# Mutating a nanobody against Spirosoma ParE

The target was the plasmid stabilization system protein ParE from Spirosoma: MDYTIAWSDEAKENYRLIALYLLDAFGFSVADKFTDTINSKLRILETMPFIGRRLDNLTAVRKLPLQPYNIIYYAVIERQVIVLNILDSRKIVVS

The starting binder was a 122-residue nanobody: QVQLQESGGGLVQAGGSLRLSCAASGTTIRNNDAGWYRQAPGKEREFVATILDDGTTYYADSVKGRFTISRDNAKNTVYLQMNSLKPEDTAVYYCAVANDDASGYDDEDPYWGQGTQVTVSS

Predicted complex (target, then binder):
């Protein structure tokens, strides 16, 4: 039994912003590879939704690395994997 | 160093039972989500069962009612009791334990065992 993927509005917007940044800064090939990598990770979540580690303070939220620099944040609700956000790990600084 | 060692696989006739074990060292099963996954030849690895740190369990529909995941905290071991086995359960079974020591931007995958073969003959 596979799970279905749903996207929050924030996750869609951040995905678009990252893809546009990569296209503008590095060209089509890099942006296209980013999209391919996301799709590959989402296929993993369709069959292994519980593989991502849960966040310490938000235990309903799981994370999955999206190499090289991004992290997919998602929740599993019923038979859906809800992509909550995609964030650049380099912008998370611990002081 | 985290190490996961699966055992208990083998050849069994359809309708039979096996109990898989996953002994952990270098991490504590009690504090982490743990799960069983399987990969049949030519197929992608798929979810079988998971047990959360609070004891909540989830199962794939294909194994619900036949398989039971459990944990023995004293032995730091996760189990998968597999009853009413079918030929389609034939696969290499892997245990996985969440990576508990990741930093905020650490992108490491969960810890995986080496796998144990389960073969169900008709």

Every structure and binding outcome described here was computed, not measured. Residues are numbered sequentially along each chain, not by an antibody scheme.

The site centred on a hydrophobic target loop carrying M48, F50 and I51. Binder residues Y37, R45, P110 and W112 together covered target M48 and I51, while binder F47, T50 and Y58 lay against target F50. Binder F47 also formed a backbone hydrogen bond with target T47. Salt bridges joined binder D33 to target R54 and R62, binder D53 to target R54, and binder D61 to target R79. From the binder's CDR3 loop, Y105 touched target S89 and D107 touched target P65.

Step 1. As a result of Y58W/N99M/P110I, predicted affinity decreased from that of the starting design. Binder Y58 in CDR2 had rested on target F50, while in CDR3, N99 had grazed target R53 and P110 had met target I51. The variant could not be placed reliably, so the loss could not be traced to any one of these larger hydrophobic side chains. The starting design was kept.

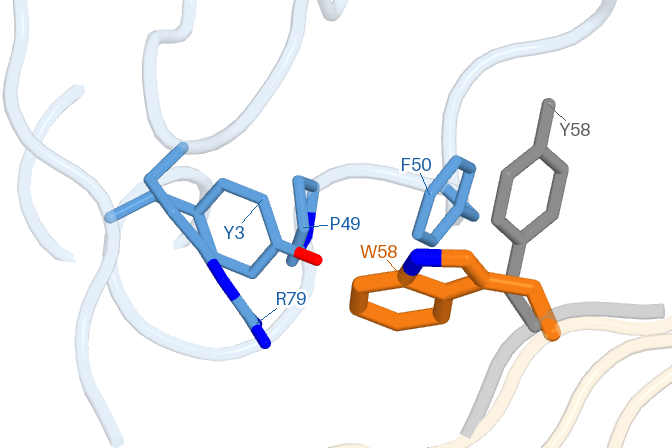
Y58W laid onto the earlier pose near target F50 and R79, with the old side chain gray, the new one orange and target residues blue. Here and below, any dashes link polar atoms that lie close in one sampled model; the description keeps to bonds found in a majority of the models.

Step 2. Under D33Y/Y58M/Y105I, modelled affinity moved downward. The mutations removed the CDR1 carboxylate that had paired with target R54 and R62, along with the rings that had touched target F50 and S89. Losing the salt bridges was a plausible cause, but no dependable pose emerged and no mutation was isolated. None was retained.

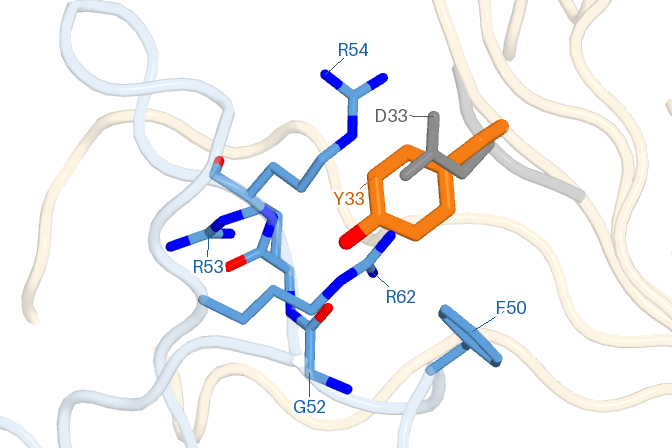
D33Y laid onto the earlier pose, beside target R53, R54 and R62.

Step 3. Next to the starting design, the D53T variant was predicted to bind better, and it became the best design so far. The CDR2 aspartate had formed a salt bridge with target R54, which threonine only brushed, and binder Y105 also lost its contact with target S89. These losses did not explain the gain. Possibly a second carboxylate was redundant where binder D33 already paired with that arginine.

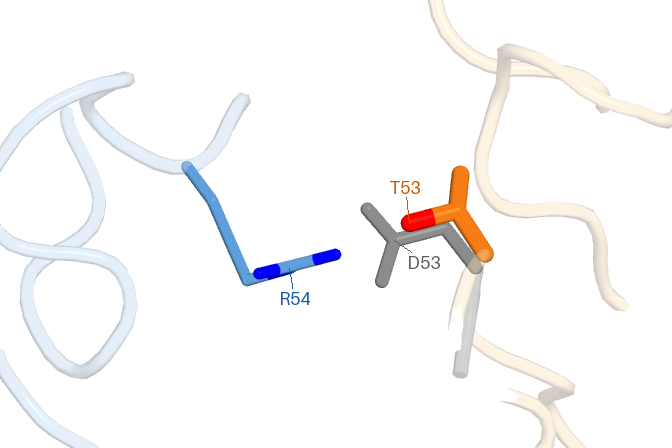
D53T beside target R54.

Step 4. Where G104A/E108M was made in CDR3, computed affinity climbed sharply, and both mutations were carried forward. Binder E108 had made no stable contact, whereas M108 settled against target K63, P65 and I71. Methionine's flexible, nonpolar chain suits such a surface, including the hydrocarbon part of a lysine. Binder Y105 also gained contact with target P65 and hydrogen bonds to the backbone of target L66 and Q67. Position 104 made no lasting contact either way, but alanine may have steadied the loop, so the credit belonged to the pair.

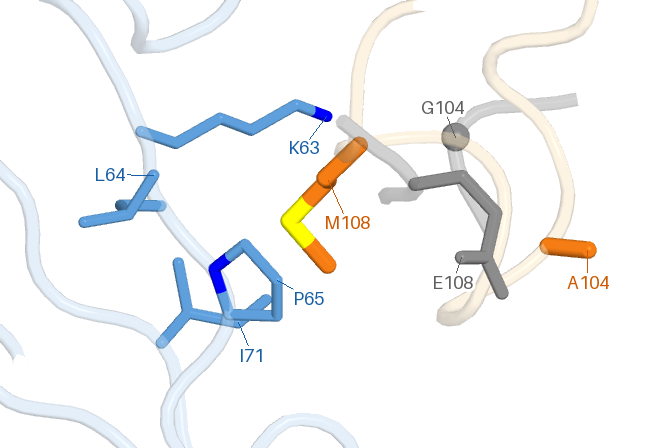
G104A/E108M with target K63, L64, P65 and I71.

Step 5. The D33N variant was predicted to lose much of its affinity and was set aside. Binder D33 had held a salt bridge to target R54, and with asparagine the complex had no trustworthy pose. Because asparagine keeps nearly the same shape without the charge, this suggested that the charge itself mattered.

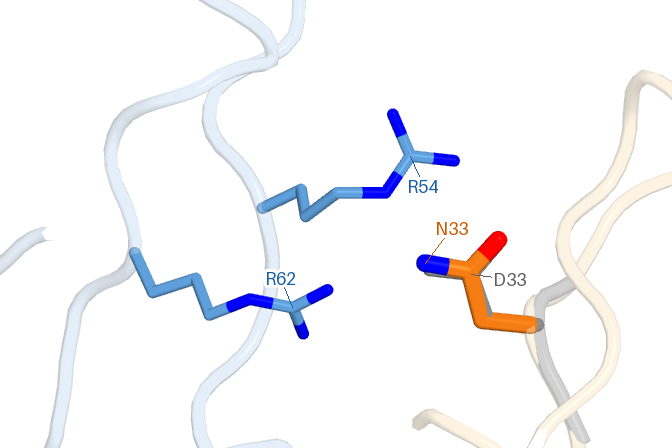
D33N laid onto the earlier pose, beside target R54 and R62.

Step 6. As a result of D100Y, expected affinity decreased greatly. The CDR3 aspartate had only skimmed target R53, while tyrosine lay against it. Closer contact therefore did not mean a better design, and the aspartate, which may have offered a longer-range attraction to this basic patch, stayed.

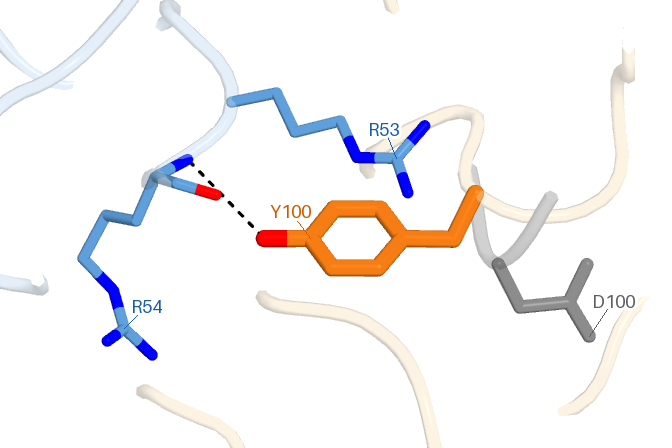
D100Y with target R53 and R54.

Step 7. Under L52F, predicted affinity moved far downward. Binder L52 in CDR2 had leaned on target R54, and the variant yielded no reliable pose. A rigid aromatic ring may have fitted poorly in the space that leucine occupied, and leucine was kept.

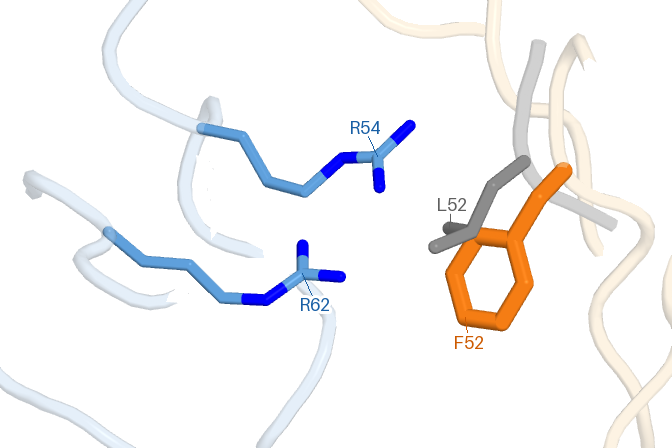
L52F with target R54 and R62.

Step 8. Next to the best design so far, the D100N variant was modelled as binding far worse, and it was dropped. Asparagine lightly touched target R53 and D56. The backbone of binder A102 gained a hydrogen bond to target R53, while binder L52 lost contact with target R54. Both a large and a similarly sized neutral replacement had now been costly, which pointed to the charge of D100.

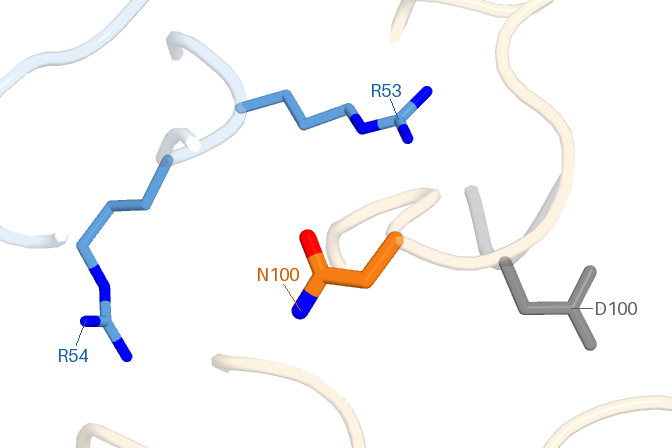
D100N with target R53 and R54.

Step 9. Where N99F/A102E was made in CDR3, computed affinity slipped. Position 99 kept its backbone hydrogen bond to target R53, but E102 lost the contact that alanine had made with that arginine. Elsewhere, binder D33 gained a salt bridge to target R62, and binder A98 and W112 gained contacts with target R53 and M48, respectively. These mixed changes gave no clear explanation, and neither mutation was kept.

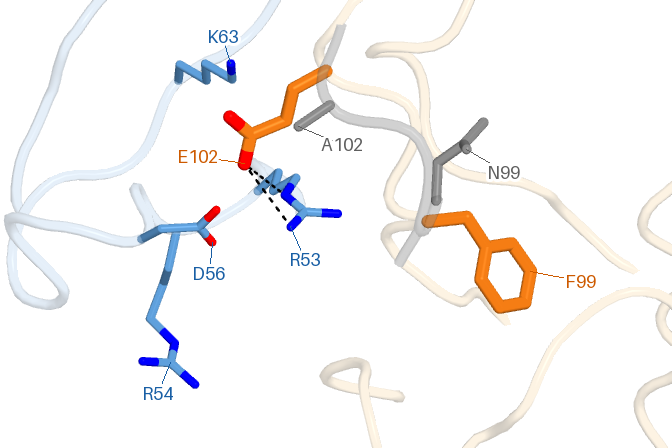
N99F/A102E with target R53, R54, D56 and K63.

Step 10. The T50Y variant was expected to lose a great deal of affinity and was discarded. The binder's small CDR2 threonine had sat against target F50, and with tyrosine no convincing pose was found. There was probably too little room for another ring in this part of the interface.

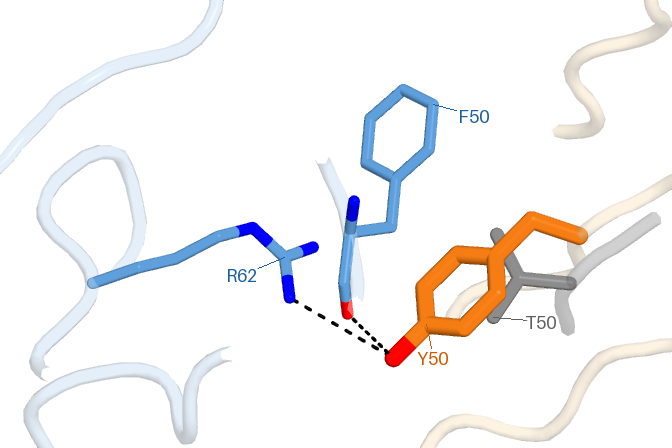
Binder T50Y with target F50 and R62.

Step 11. As a result of Y105D, modelled affinity decreased steeply. By now binder Y105 lay against target P65, Q67 through I71, and S89, with hydrogen bonds to the backbone of target L66, Q67 and N70. Aspartate made no persistent contact, and binder M108 also lost its hold on target K63 and I71. The ring appeared both to fill this site and to support neighbouring packing, and it was retained.

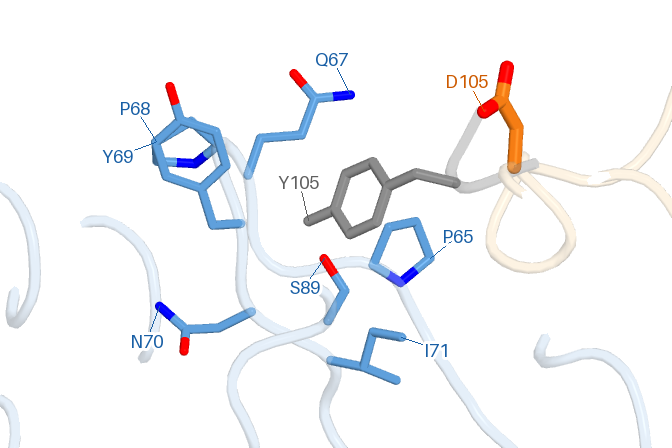
Y105D with target P65, Q67 through I71, and S89.

Step 12. Under L52E/M108E/P110V, predicted affinity moved sharply downward. Binder L52 had contacted target R54, M108 had covered target K63, P65 and I71, and P110 had met target I51. The variant had no dependable pose and was rejected. Returning a charge to position 108 was a likely contributor, though its share could not be separated.

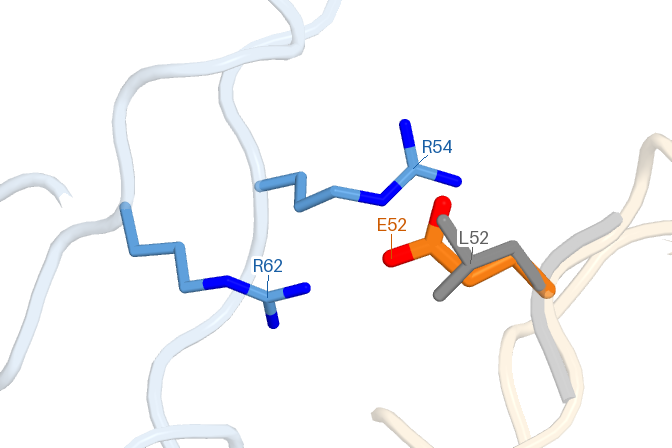
L52E laid onto the earlier pose, beside target R54 and R62.

Step 13. Next to the best design so far, the Y58I/N99S/D109E variant was predicted to bind better, and all three mutations were carried forward. In CDR3, D109 had only grazed target P65 and Q67. Glutamate, longer by one methylene, reached target K41 to form a salt bridge and rested on target P65. Binder I58 still contacted target F50, S99 kept the backbone hydrogen bond to target R53, and the backbone of binder A102 gained one to target K63. The salt bridge was an appealing explanation, but this step did not isolate it.

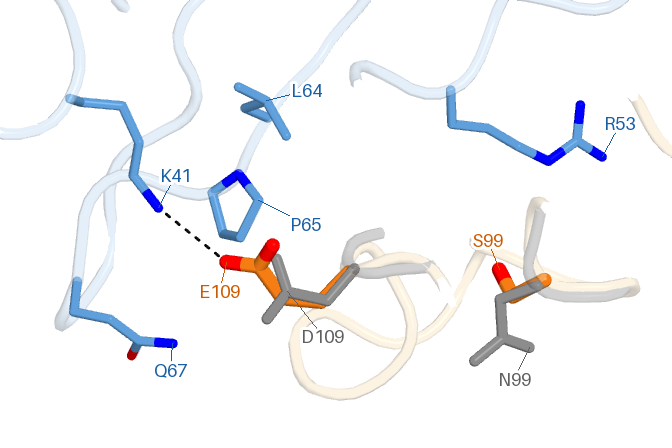
N99S/D109E with target K41, R53, P65 and Q67.

Step 14. Where L52H was made, computed affinity fell a long way, and leucine stayed. Histidine still lay against target R54, and binder N32 gained a hydrogen bond to target R53, so the contacts did not account for the loss. As with phenylalanine, a flat ring seemed unsuitable here.

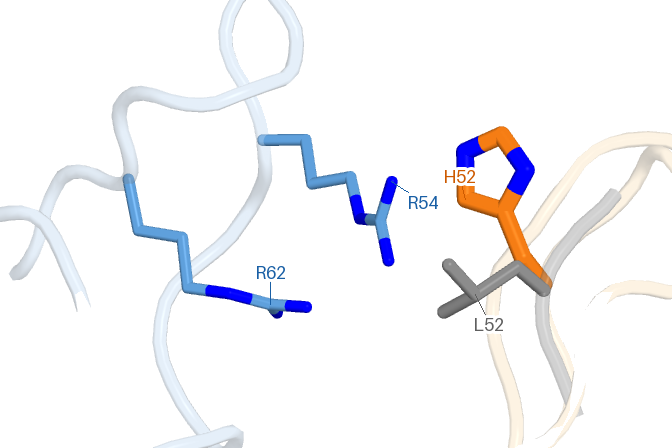
L52H with target R54 and R62.

Step 15. The Y105F variant was predicted to roughly keep the affinity of the best design so far. Phenylalanine preserved the ring's packing but lost the hydrogen bonds to target L66, Q67 and N70, and binder A102 lost its bond to target K63. Read alongside Y105D, this suggested that the ring mattered much more than the hydroxyl. With no clear gain, tyrosine remained.

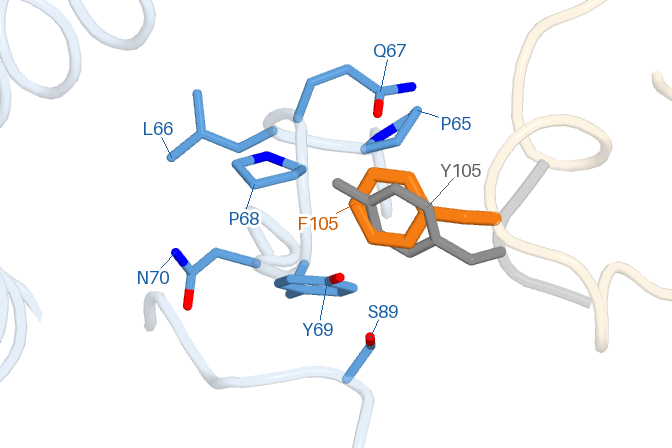
Y105F with target P65 through N70 and S89.

Step 16. As a result of E109V, expected affinity decreased greatly. Valine still touched target P65 but could not pair with target K41, and binder Y105 no longer lay against target N70. This single mutation supported the idea that glutamate's charge and reach were valuable, and E109 was kept.

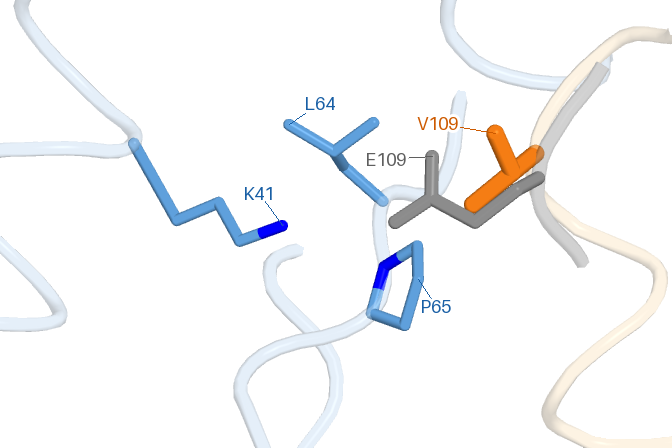
E109V with target K41, L64 and P65.

Step 17. Under L52D, modelled affinity moved downward, and the mutation was not adopted. Aspartate hardly reached target R54 and formed no salt bridge in place of leucine's packing. Binder T50 also lost contact with target F50. An opposite charge apparently offered little on so short a side chain.

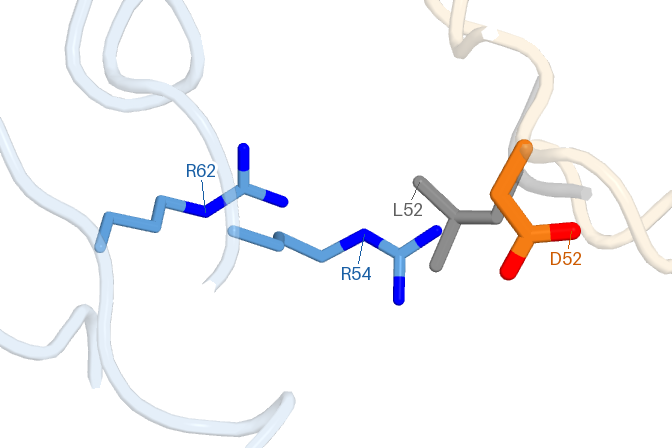
L52D with target R54 and R62.

Step 18. Next to the best design so far, the D100N/Y105E/E109R variant was computed to bind far worse. It neutralized the aspartate near target R53, removed the ring beside target P65, and put a positive charge where glutamate had paired with target K41. No reliable pose resulted, and none of the mutations was kept. Earlier steps made each a plausible cause.

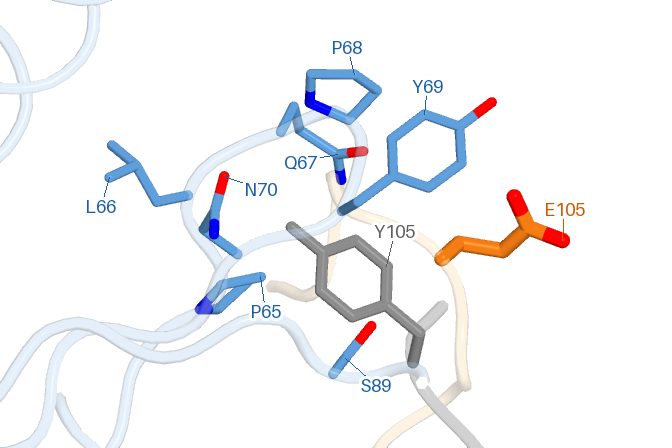
Y105E laid onto the earlier pose, with target P65 through N70 and S89.

Step 19. Where L52Q was made, predicted affinity was about preserved, and leucine stayed in place. Glutamine rested against target R54 as leucine had. Across the variants at this position, sufficient reach without a ring or a negative charge seemed to count for more than hydrophobicity.

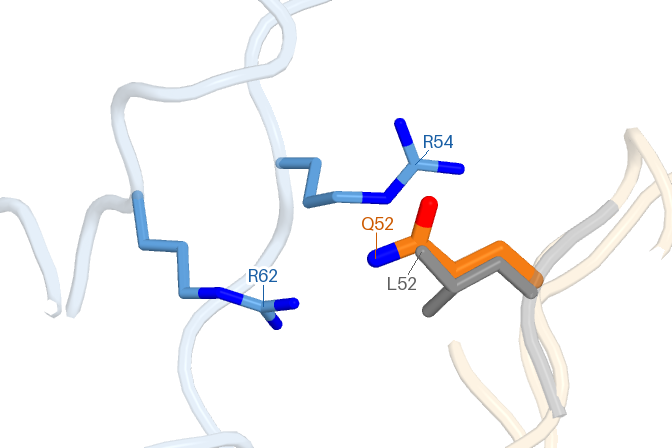
L52Q with target R54 and R62.

The best design overall came from step 13 and carried D53T/Y58I/N99S/G104A/E108M/D109E. It had a confidently modelled interface and was predicted to bind far better than the start.

Its sequence was: QVQLQESGGGLVQAGGSLRLSCAASGTTIRNNDAGWYRQAPGKEREFVATILTDGTTIYADSVKGRFTISRDNAKNTVYLQMNSLKPEDTAVYYCAVASDDASAYDDMEPYWGQGTQVTVSS

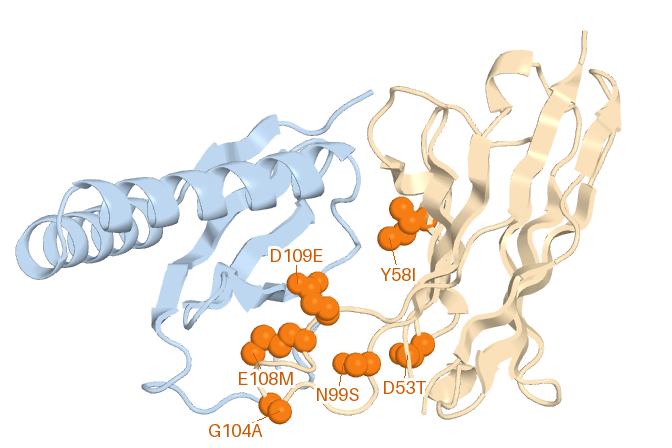
The final complex, with the target pale blue, the binder pale orange and side chains that differ from the start as orange spheres.

The predictions favored a binder that covered target M48, F50 and I51 with framework residues Y37, R45, F47 and W112, helped by I58, P110 and a small side chain at binder position 50. They also favored CDR3 packing around target P65 and I71, with an aromatic ring at binder position 105 and methionine at 108, the latter introduced together with alanine at 104. Acidic side chains were preferred at binder position 33 for target R54, at 100 near target R53, and at 109, as glutamate, for target K41. The salt bridge from binder D61 to target R79 persisted but was never tested. Binder position 52 did best with leucine or glutamine.

The predictions disfavored neutralizing D33, D100 or E109, placing rings at binder positions 50 or 52, and exchanging the ring at 105 for an acid. Negative charge helped only in particular places: even beside target R54, leucine outperformed aspartate at binder position 52, as threonine did at 53.